Biochemist: The site on this bacterial glyoxalase/bleomycin resistance protein/dioxygenase mixes greasy side chains with acidic ones. How does a nanobody cover the former without stranding the latter away from water? Here is the target: MELGQFSVGLKVKDIIKSKEFYETLGFIIDPKCGSIADKWLVLEKGTTVIGLFEGMFEANILTFNPPDVRAIEKHLKDNGIAFDTPTQGDSGPTHCVLKDPDDNSIMFDQF

And the starting nanobody: QVQLAETGGGLVQPGGARTLSCAASESVFNFLFMGWYRQAPGKPRELVAEIAASGRTSYGDSLKGRFTISRDNAANTVNLQMNNLAPEDTALYYCNALRLADGEWHDYWGQGTQVTVSS

Backbone model:
Amino acid sequence: MELGQFSVGLKVKDIIKSKEFYETLGFIIDPKCGSIADKWLVLEKGTTVIGLFEGMFEANILTFNPPDVRAIEKHLKDNGIAFDTPTQGDSGPTHCVLKDPDDNSIMFDQF
Amino acid sequence: QVQLAETGGGLVQPGGARTLSCAASESVFNFLFMGWYRQAPGKPRELVAEIAASGRTSYGDSLKGRFTISRDNAANTVNLQMNNLAPEDTALYYCNALRLADGEWHDYWGQGTQVTVSS
Repeated sequence: MELGQFSVGLKVKDIIKSKEFYETLGFIIDPKCGSIADKWLVLEKGTTVIGLFEGMFEANILTFNPPDVRAIEKHLKDNGIAFDTPTQGDSGPTHCVLKDPDDNSIMFDQF
Repeated sequence: QVQLAETGGGLVQPGGARTLSCAASESVFNFLFMGWYRQAPGKPRELVAEIAASGRTSYGDSLKGRFTISRDNAANTVNLQMNNLAPEDTALYYCNALRLADGEWHDYWGQGTQVTVSS
């Protein structure tokens, strides 16, 4: 079961200060995703992807981009795990969201 | 409490165009996704188009090129431009938004706006 590319979306207080912090660690802004004006940025270093968002989301988000989100959803449901928002439809792009046992927010987002 | 209000539905000729608009009671940037789904009688609800907070767009199969989703920050709306409409596009169109607030996932739906393409 392929979970796909992982990224963490971090809730930040000041996206400019956070951007500068992660750039000091060697992260590079992905110019094709987000903007300071939208208060959302994506930073990359090697295979590590971090999203920064300022004031629009209340919690950090663990995000996966699977090739088949419906297969993941079915597997988790078969093992007694509930979703806060399920996938929509039988095929094509969709997402589903849930919380882990410690209330960490998780999103599976199929392109 | 978030509210989503759809406008722009109605009767349209085959080959015609129509723009649907969804107004949110909060800033459109407060949502991870906003988008449009549709449901025709006897069919499951299906994705039409969605736009992520980042600006990334996604479309249902075979709708890309005819349908375009966009955000209008000045109007605080998410709009769906529909071109070259056919009777198969007749459906109830719903605005949808996904938000993470107060440590909880919130999935909001509008009441829907009917688009009817005359035969």

Structural biologist: Every structure and outcome we discuss is computed, not measured. Numbering is sequential along each chain, with no antibody scheme, and swaps are always in the binder.

Biochemist: Would phenylalanine 31 to tyrosine, with aspartate 102 to threonine, make the binder better?

Structural biologist: Probably not; it looks unchanged. Position 31 in CDR1 only grazes target Phe57 either way. In CDR3, Thr102 replaces a like-charge encounter with target Glu58 by a backbone hydrogen bond, to no evident benefit. The starting design stays.

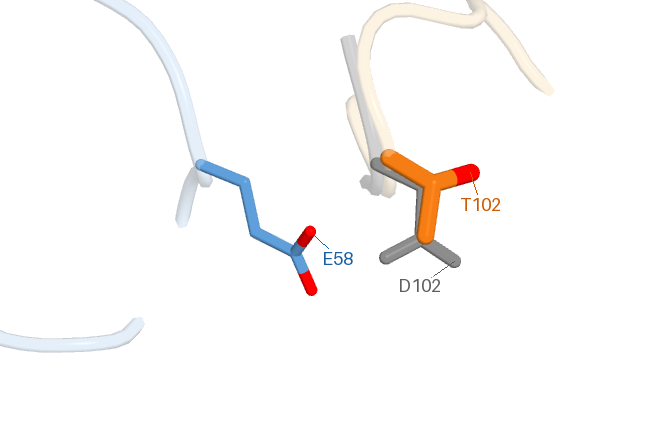
Aspartate 102 to threonine beside target Glu58, with the old side chain gray, the new one orange and the target blue. The close-ups each come from a single predicted structure, whose polar contacts are dashed; the text counts only contacts that most of the models share.

Biochemist: Does leucine 32 to phenylalanine, with serine 54 to proline, help or hurt?

Structural biologist: It is predicted to help, and becomes the current lead. Leu32 in CDR1 touches target Phe57 and Met107; the phenyl ring also reaches Trp40 and Ile61. Pro54 in CDR2 keeps serine's contact with target Trp40, adding Cys33 and a backbone hydrogen bond to Gly34. Fuller hydrophobic coverage and a stiffer loop could both contribute.

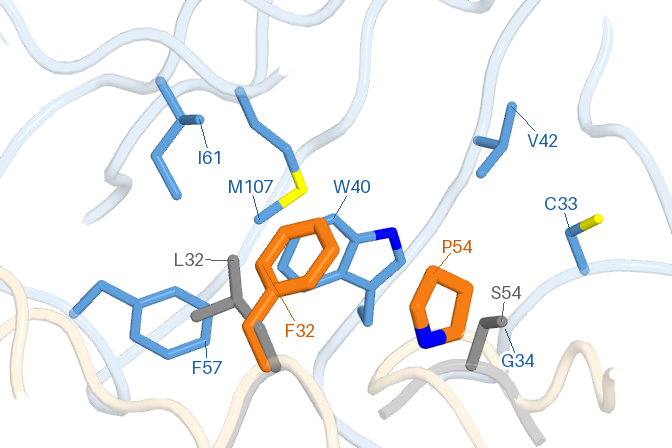
Leucine 32 to phenylalanine and serine 54 to proline, near target Cys33, Trp40 and Phe57.

Biochemist: How does phenylalanine 33 to tyrosine, with glutamate 104 to glutamine, compare with the current lead in affinity?

Structural biologist: It is predicted to fall short. Tyr33 keeps the packing on target His95, Met107 and Asp109, and hydrogen-bonds to that aspartate. In CDR3, Gln104 escapes repulsion from target Asp84 but reduces a salt bridge with Lys99 to a hydrogen bond. Perhaps the new bonds don't repay the cost of shedding water.

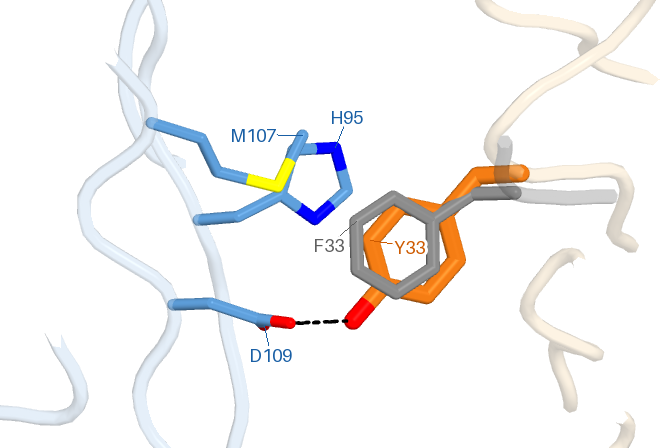
Phenylalanine 33 to tyrosine beside target His95, Met107 and Asp109.

Biochemist: Would leucine 100 to serine, with aspartate 107 to threonine, improve it?

Structural biologist: Probably not; it looks about the same, so the lead stands. Both CDR3 positions loosen: Ser100 gives up leucine's packing on target Phe57, Ala59, Ile61 and Ser105, and Thr107 only brushes Thr85. Binder Trp105 gains contacts with target Phe57 and Ser105, which may compensate.

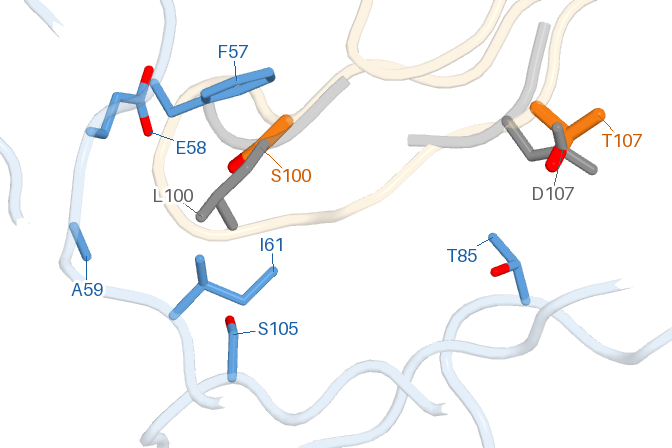
Leucine 100 to serine and aspartate 107 to threonine, near target Phe57, Ile61 and Thr85.

Biochemist: Does proline 54 to serine, with leucine 100 to lysine, help or hurt?

Structural biologist: It hurts badly in the prediction, which finds no reliable binding arrangement. Proline's ring leaves target Cys33 and Trp40, and a charge replaces the leucine against Phe57 and Ile61. Either could be responsible.

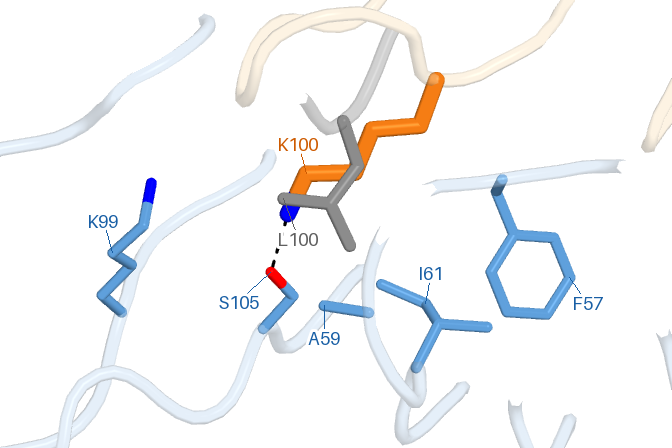
Leucine 100 to lysine near target Phe57, Ile61 and Lys99.

Biochemist: How does arginine 56 to histidine, with tryptophan 105 to isoleucine, compare?

Structural biologist: Its expected affinity falls far short, with no convincing complex. In the lead, CDR2's Arg56 forms a salt bridge with target Asp109, while CDR3's Trp105 spreads across target Ile61, Val97 and Met107. The smaller replacements probably cannot do those jobs.

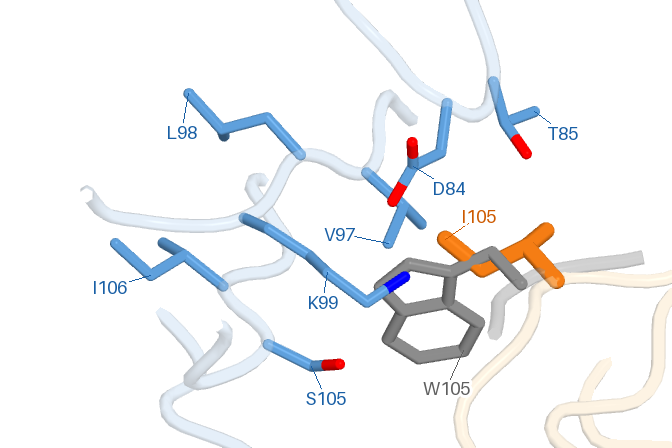
Tryptophan 105 to isoleucine near target Asp84, Val97 and Ser105.

Biochemist: Would proline 54 to serine, now with aspartate 107 to asparagine, make it better?

Structural biologist: Probably not; it looks far worse. Ser54 keeps target Gly34 and Trp40 but loses Cys33, and Asn107 drifts from target Thr85. Binder Glu104 also loses its salt bridge with target Lys99, so the damage may be distributed.

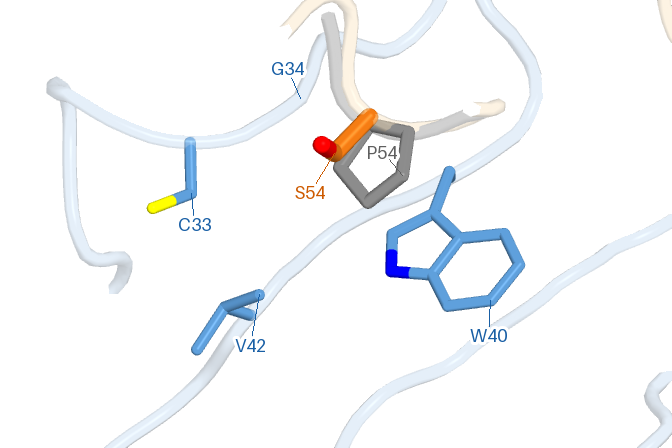
Proline 54 to serine beside target Cys33, Gly34 and Trp40.

Biochemist: Does asparagine 30 to glutamine, with phenylalanine 32 to glutamate, help or hurt?

Structural biologist: It is modelled to hurt greatly. Position 30 in CDR1 stays at the fringe of target Met56 and Phe57. Glu32 loses target Trp40 and sets a carboxylate against Phe57, Ile61 and Met107. Burying that charge is the likelier problem.

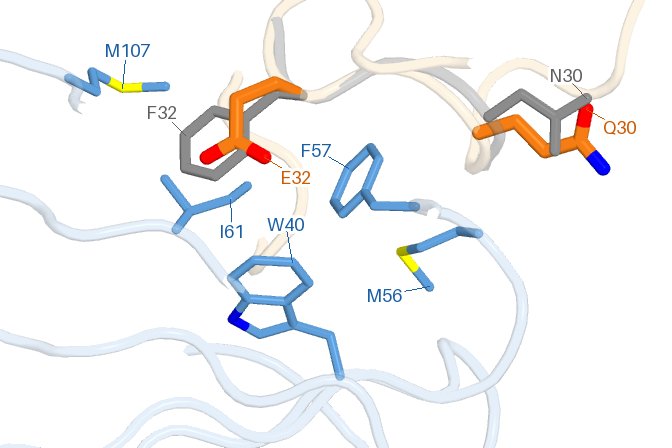
Phenylalanine 32 to glutamate and asparagine 30 to glutamine, near target Trp40, Met56 and Phe57.

Biochemist: How does asparagine 30 to serine, with proline 54 to phenylalanine, compare?

Structural biologist: It falls short in predicted affinity. Ser30 remains peripheral. Phe54 keeps target Trp40 but loses Cys33 and the Gly34 bond, while binder Phe32 and Ala53 both leave that tryptophan. The bulky ring may displace its neighbors.

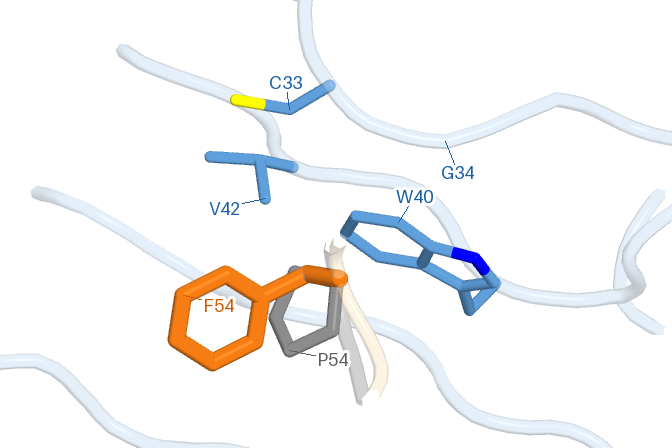
Proline 54 to phenylalanine beside target Cys33, Gly34 and Trp40.

Biochemist: Would glutamate 50 to serine, with proline 54 to valine, improve the binder?

Structural biologist: Probably not; it looks far worse, and no dependable complex emerges. Glu50 in CDR2 sits near target Asp109, so removing its charge might seem useful. But valine also lacks proline's backbone constraint beside target Gly34, and the effects cannot be separated.

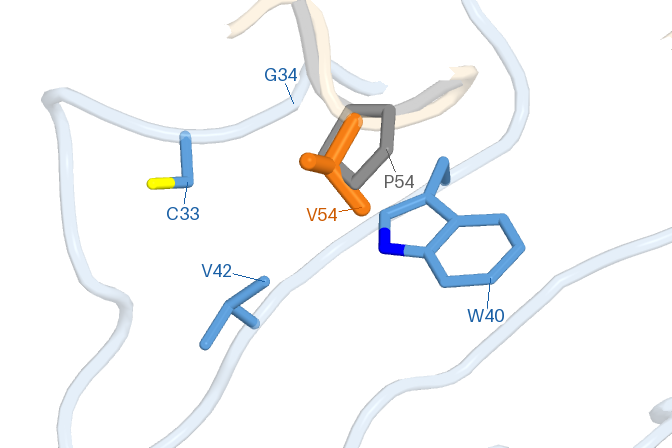
Proline 54 to valine, laid onto the earlier design's pose near target Gly34 and Trp40.

Biochemist: Does arginine 56 to glycine, with serine 58 to lysine, help or hurt?

Structural biologist: It is expected to hurt. Gly56 abandons target Asp109 and Phe111. Lys58, also in CDR2, takes over both and keeps serine's contact with Pro93. Yet the binder's packing on target Trp40 and Cys33 thins, perhaps because glycine loosens the loop.

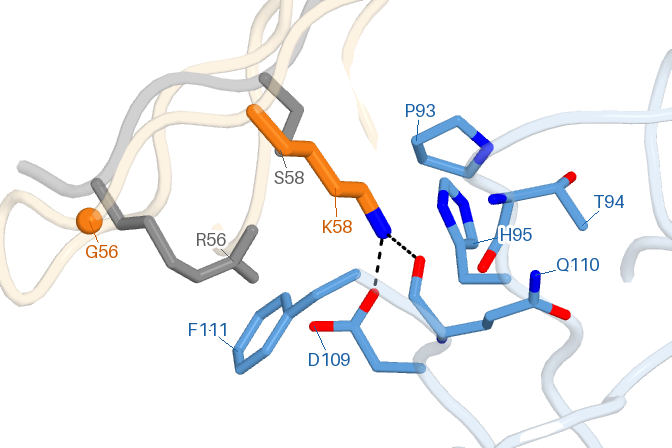
Arginine 56 to glycine and serine 58 to lysine, near target Pro93, Asp109 and Phe111.

Biochemist: How does glutamate 50 to lysine, with leucine 98 to lysine, compare?

Structural biologist: It falls far short in the prediction, without a trustworthy fit. Lys50 could in principle pair with target Asp109, but the other lysine replaces a CDR3 leucine resting on target Val97, where a charge is probably unwelcome.

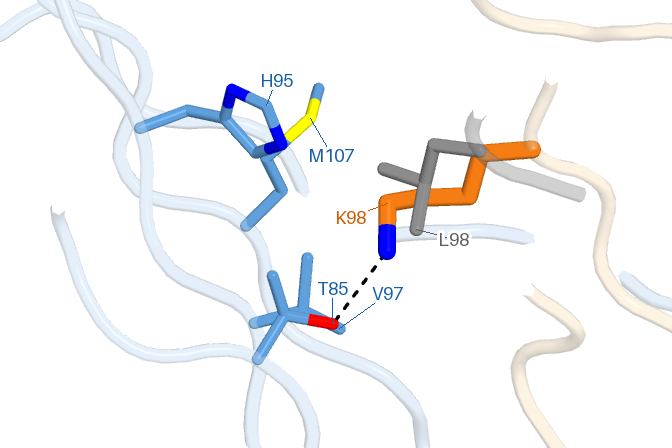
Leucine 98 to lysine near target His95, Val97 and Met107.

Biochemist: Would methionine 34 to valine, with serine 58 to asparagine, make it better?

Structural biologist: Probably, yes, and it becomes the current lead. Position 34 in CDR1 has no lasting target contact either way, so any effect is presumably internal. Asn58 keeps target Pro93 and also reaches Phe111, a modest addition that may not explain the gain.

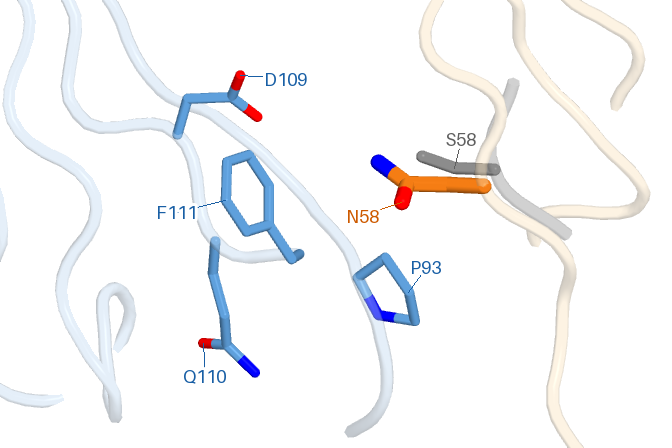
Serine 58 to asparagine beside target Pro93 and Phe111.

Biochemist: Does arginine 99 to threonine, with leucine 100 to tyrosine, help or hurt?

Structural biologist: It helps in the model, and both swaps carry forward. Thr99 skims target Phe57, where arginine had no steady partner. Tyr100 lies on target Glu58 and Ala59, leaving leucine's contacts with Ile61 and Ser105. Binder Glu50 gains a hydrogen bond to target His95, while Glu104 loses its salt bridge. CDR3 seems to resettle, with no single contact explaining the result.

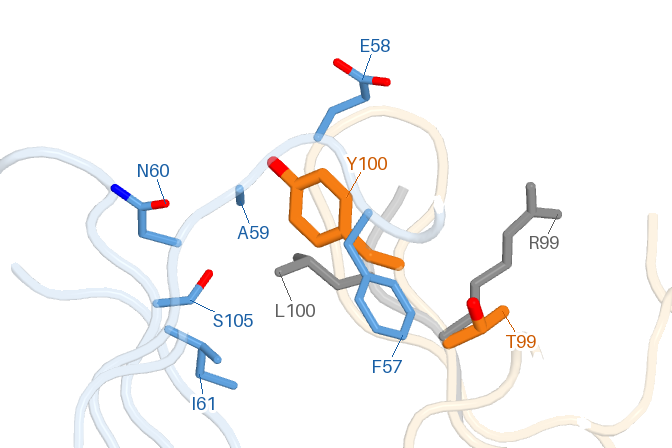
Leucine 100 to tyrosine and arginine 99 to threonine, near target Phe57, Glu58 and Ala59.

Biochemist: How does tyrosine 59 to phenylalanine, with glutamate 104 to arginine, compare?

Structural biologist: It is predicted to outperform the current lead, and replaces it. Position 59 in CDR2 still just grazes target Pro93. Glu104 was hardly engaged, whereas Arg104 rests against target Asp84 and hydrogen-bonds to its backbone. A long, positive side chain plausibly suits that acidic spot.

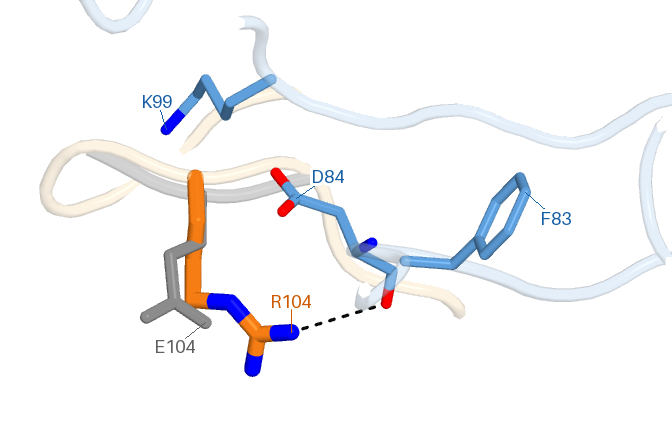
Glutamate 104 to arginine near target Phe83, Asp84 and Lys99.

Biochemist: Would glutamate 50 to alanine, with phenylalanine 59 to methionine, improve it?

Structural biologist: Probably not; it looks far worse, with no credible complex. Alanine cannot make glutamate's hydrogen bond to target His95, while Phe59 has little contact to lose. Every design replacing Glu50 has lost its predicted fit, which casts suspicion there, though each carries another swap.

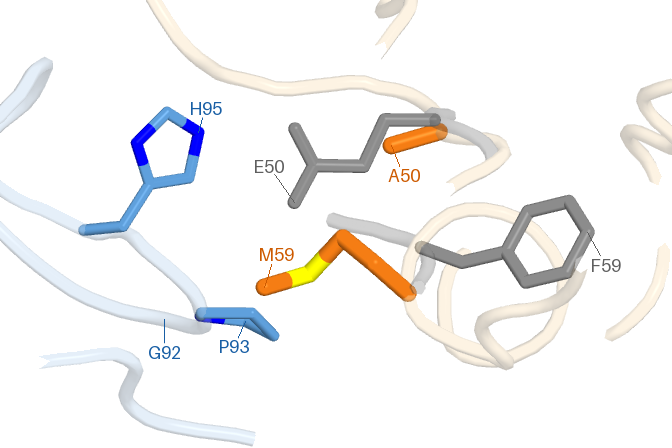
Glutamate 50 to alanine and phenylalanine 59 to methionine, laid onto the earlier design's pose near target Pro93 and His95.

Biochemist: Does arginine 56 to lysine, with aspartate 107 to leucine, help or hurt?

Structural biologist: It hurts severely in the model, leaving the docking uncertain. Arg56 by now pairs with target Asp30 and lies against Cys33; lysine keeps the charge but lacks the flat guanidinium group. Leucine also replaces a polar neighbor of target Thr85, so the cause is open.

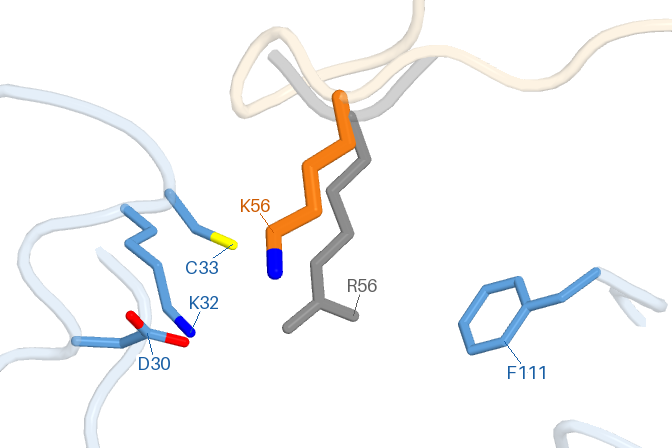
Arginine 56 to lysine, laid onto the earlier design's pose near target Asp30 and Cys33.

Biochemist: How does proline 54 to phenylalanine, with threonine 99 to glutamate, compare?

Structural biologist: Its predicted affinity falls short. Phe54 this time keeps target Cys33, Gly34 and Trp40, but misses Val42, which proline now reaches. Glu99 loses threonine's faint contact with target Phe57. Proline's compact ring may simply fit better.

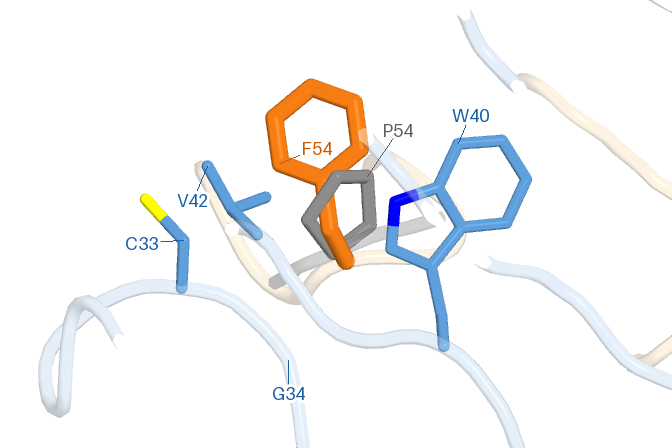
Proline 54 to phenylalanine near target Cys33, Trp40 and Val42.

Biochemist: Would phenylalanine 32 to isoleucine, with arginine 104 to serine, make it better?

Structural biologist: Probably not; it looks far worse. Ile32 keeps target Phe57, Ile61 and Met107 but, like leucine and glutamate, misses Trp40. Ser104 lets go of target Asp84. Both losses may matter.

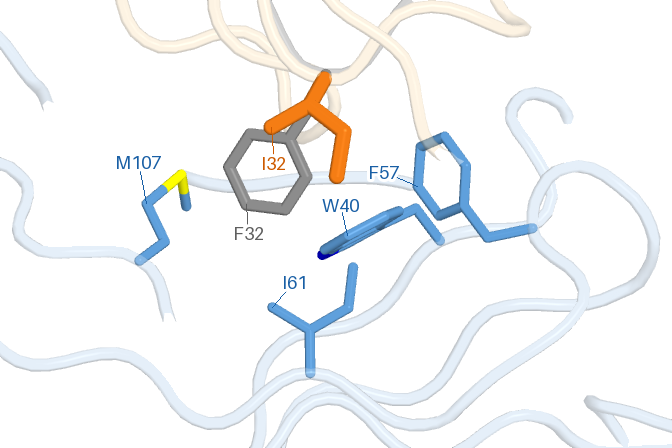
Phenylalanine 32 to isoleucine among target Trp40, Phe57, Ile61 and Met107.

Biochemist: Which design is best overall?

Structural biologist: The one carrying Phe32, Val34, Pro54, Asn58, Phe59, Thr99, Tyr100 and Arg104. It is predicted to bind far better than the start, with a confidently modelled interface: QVQLAETGGGLVQPGGARTLSCAASESVFNFFFVGWYRQAPGKPRELVAEIAAPGRTNFGDSLKGRFTISRDNAANTVNLQMNNLAPEDTALYYCNALTYADGRWHDYWGQGTQVTVSS

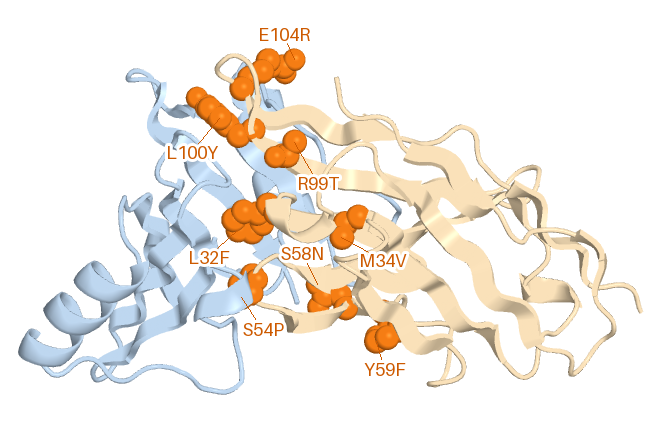
The final complex, target pale blue and binder pale orange, with side chains that differ from the start as orange spheres.

Biochemist: So what does this target want from a binder?

Structural biologist: The predictions favor aromatic rings over its hydrophobic face: binder Phe32 across target Trp40, Phe57, Ile61 and Met107, binder Phe33 on target His95 and Met107, and binder Trp105 over target Ile61 and Val97. They also favor compact, rigid Pro54 beside target Cys33 and Trp40. Position 100 is more tolerant, with tyrosine in the best design.

Around that core, they favor polar partners: binder Glu50 for target His95, and arginines at binder positions 56 and 104 for target Asp30 and Asp84. They disfavor charges at hydrophobic binder positions 32, 98 and 100, smaller side chains at 32 and 105, and replacing Glu50, Pro54 or Arg56. Because the swaps come in pairs, each single-position preference remains an inference.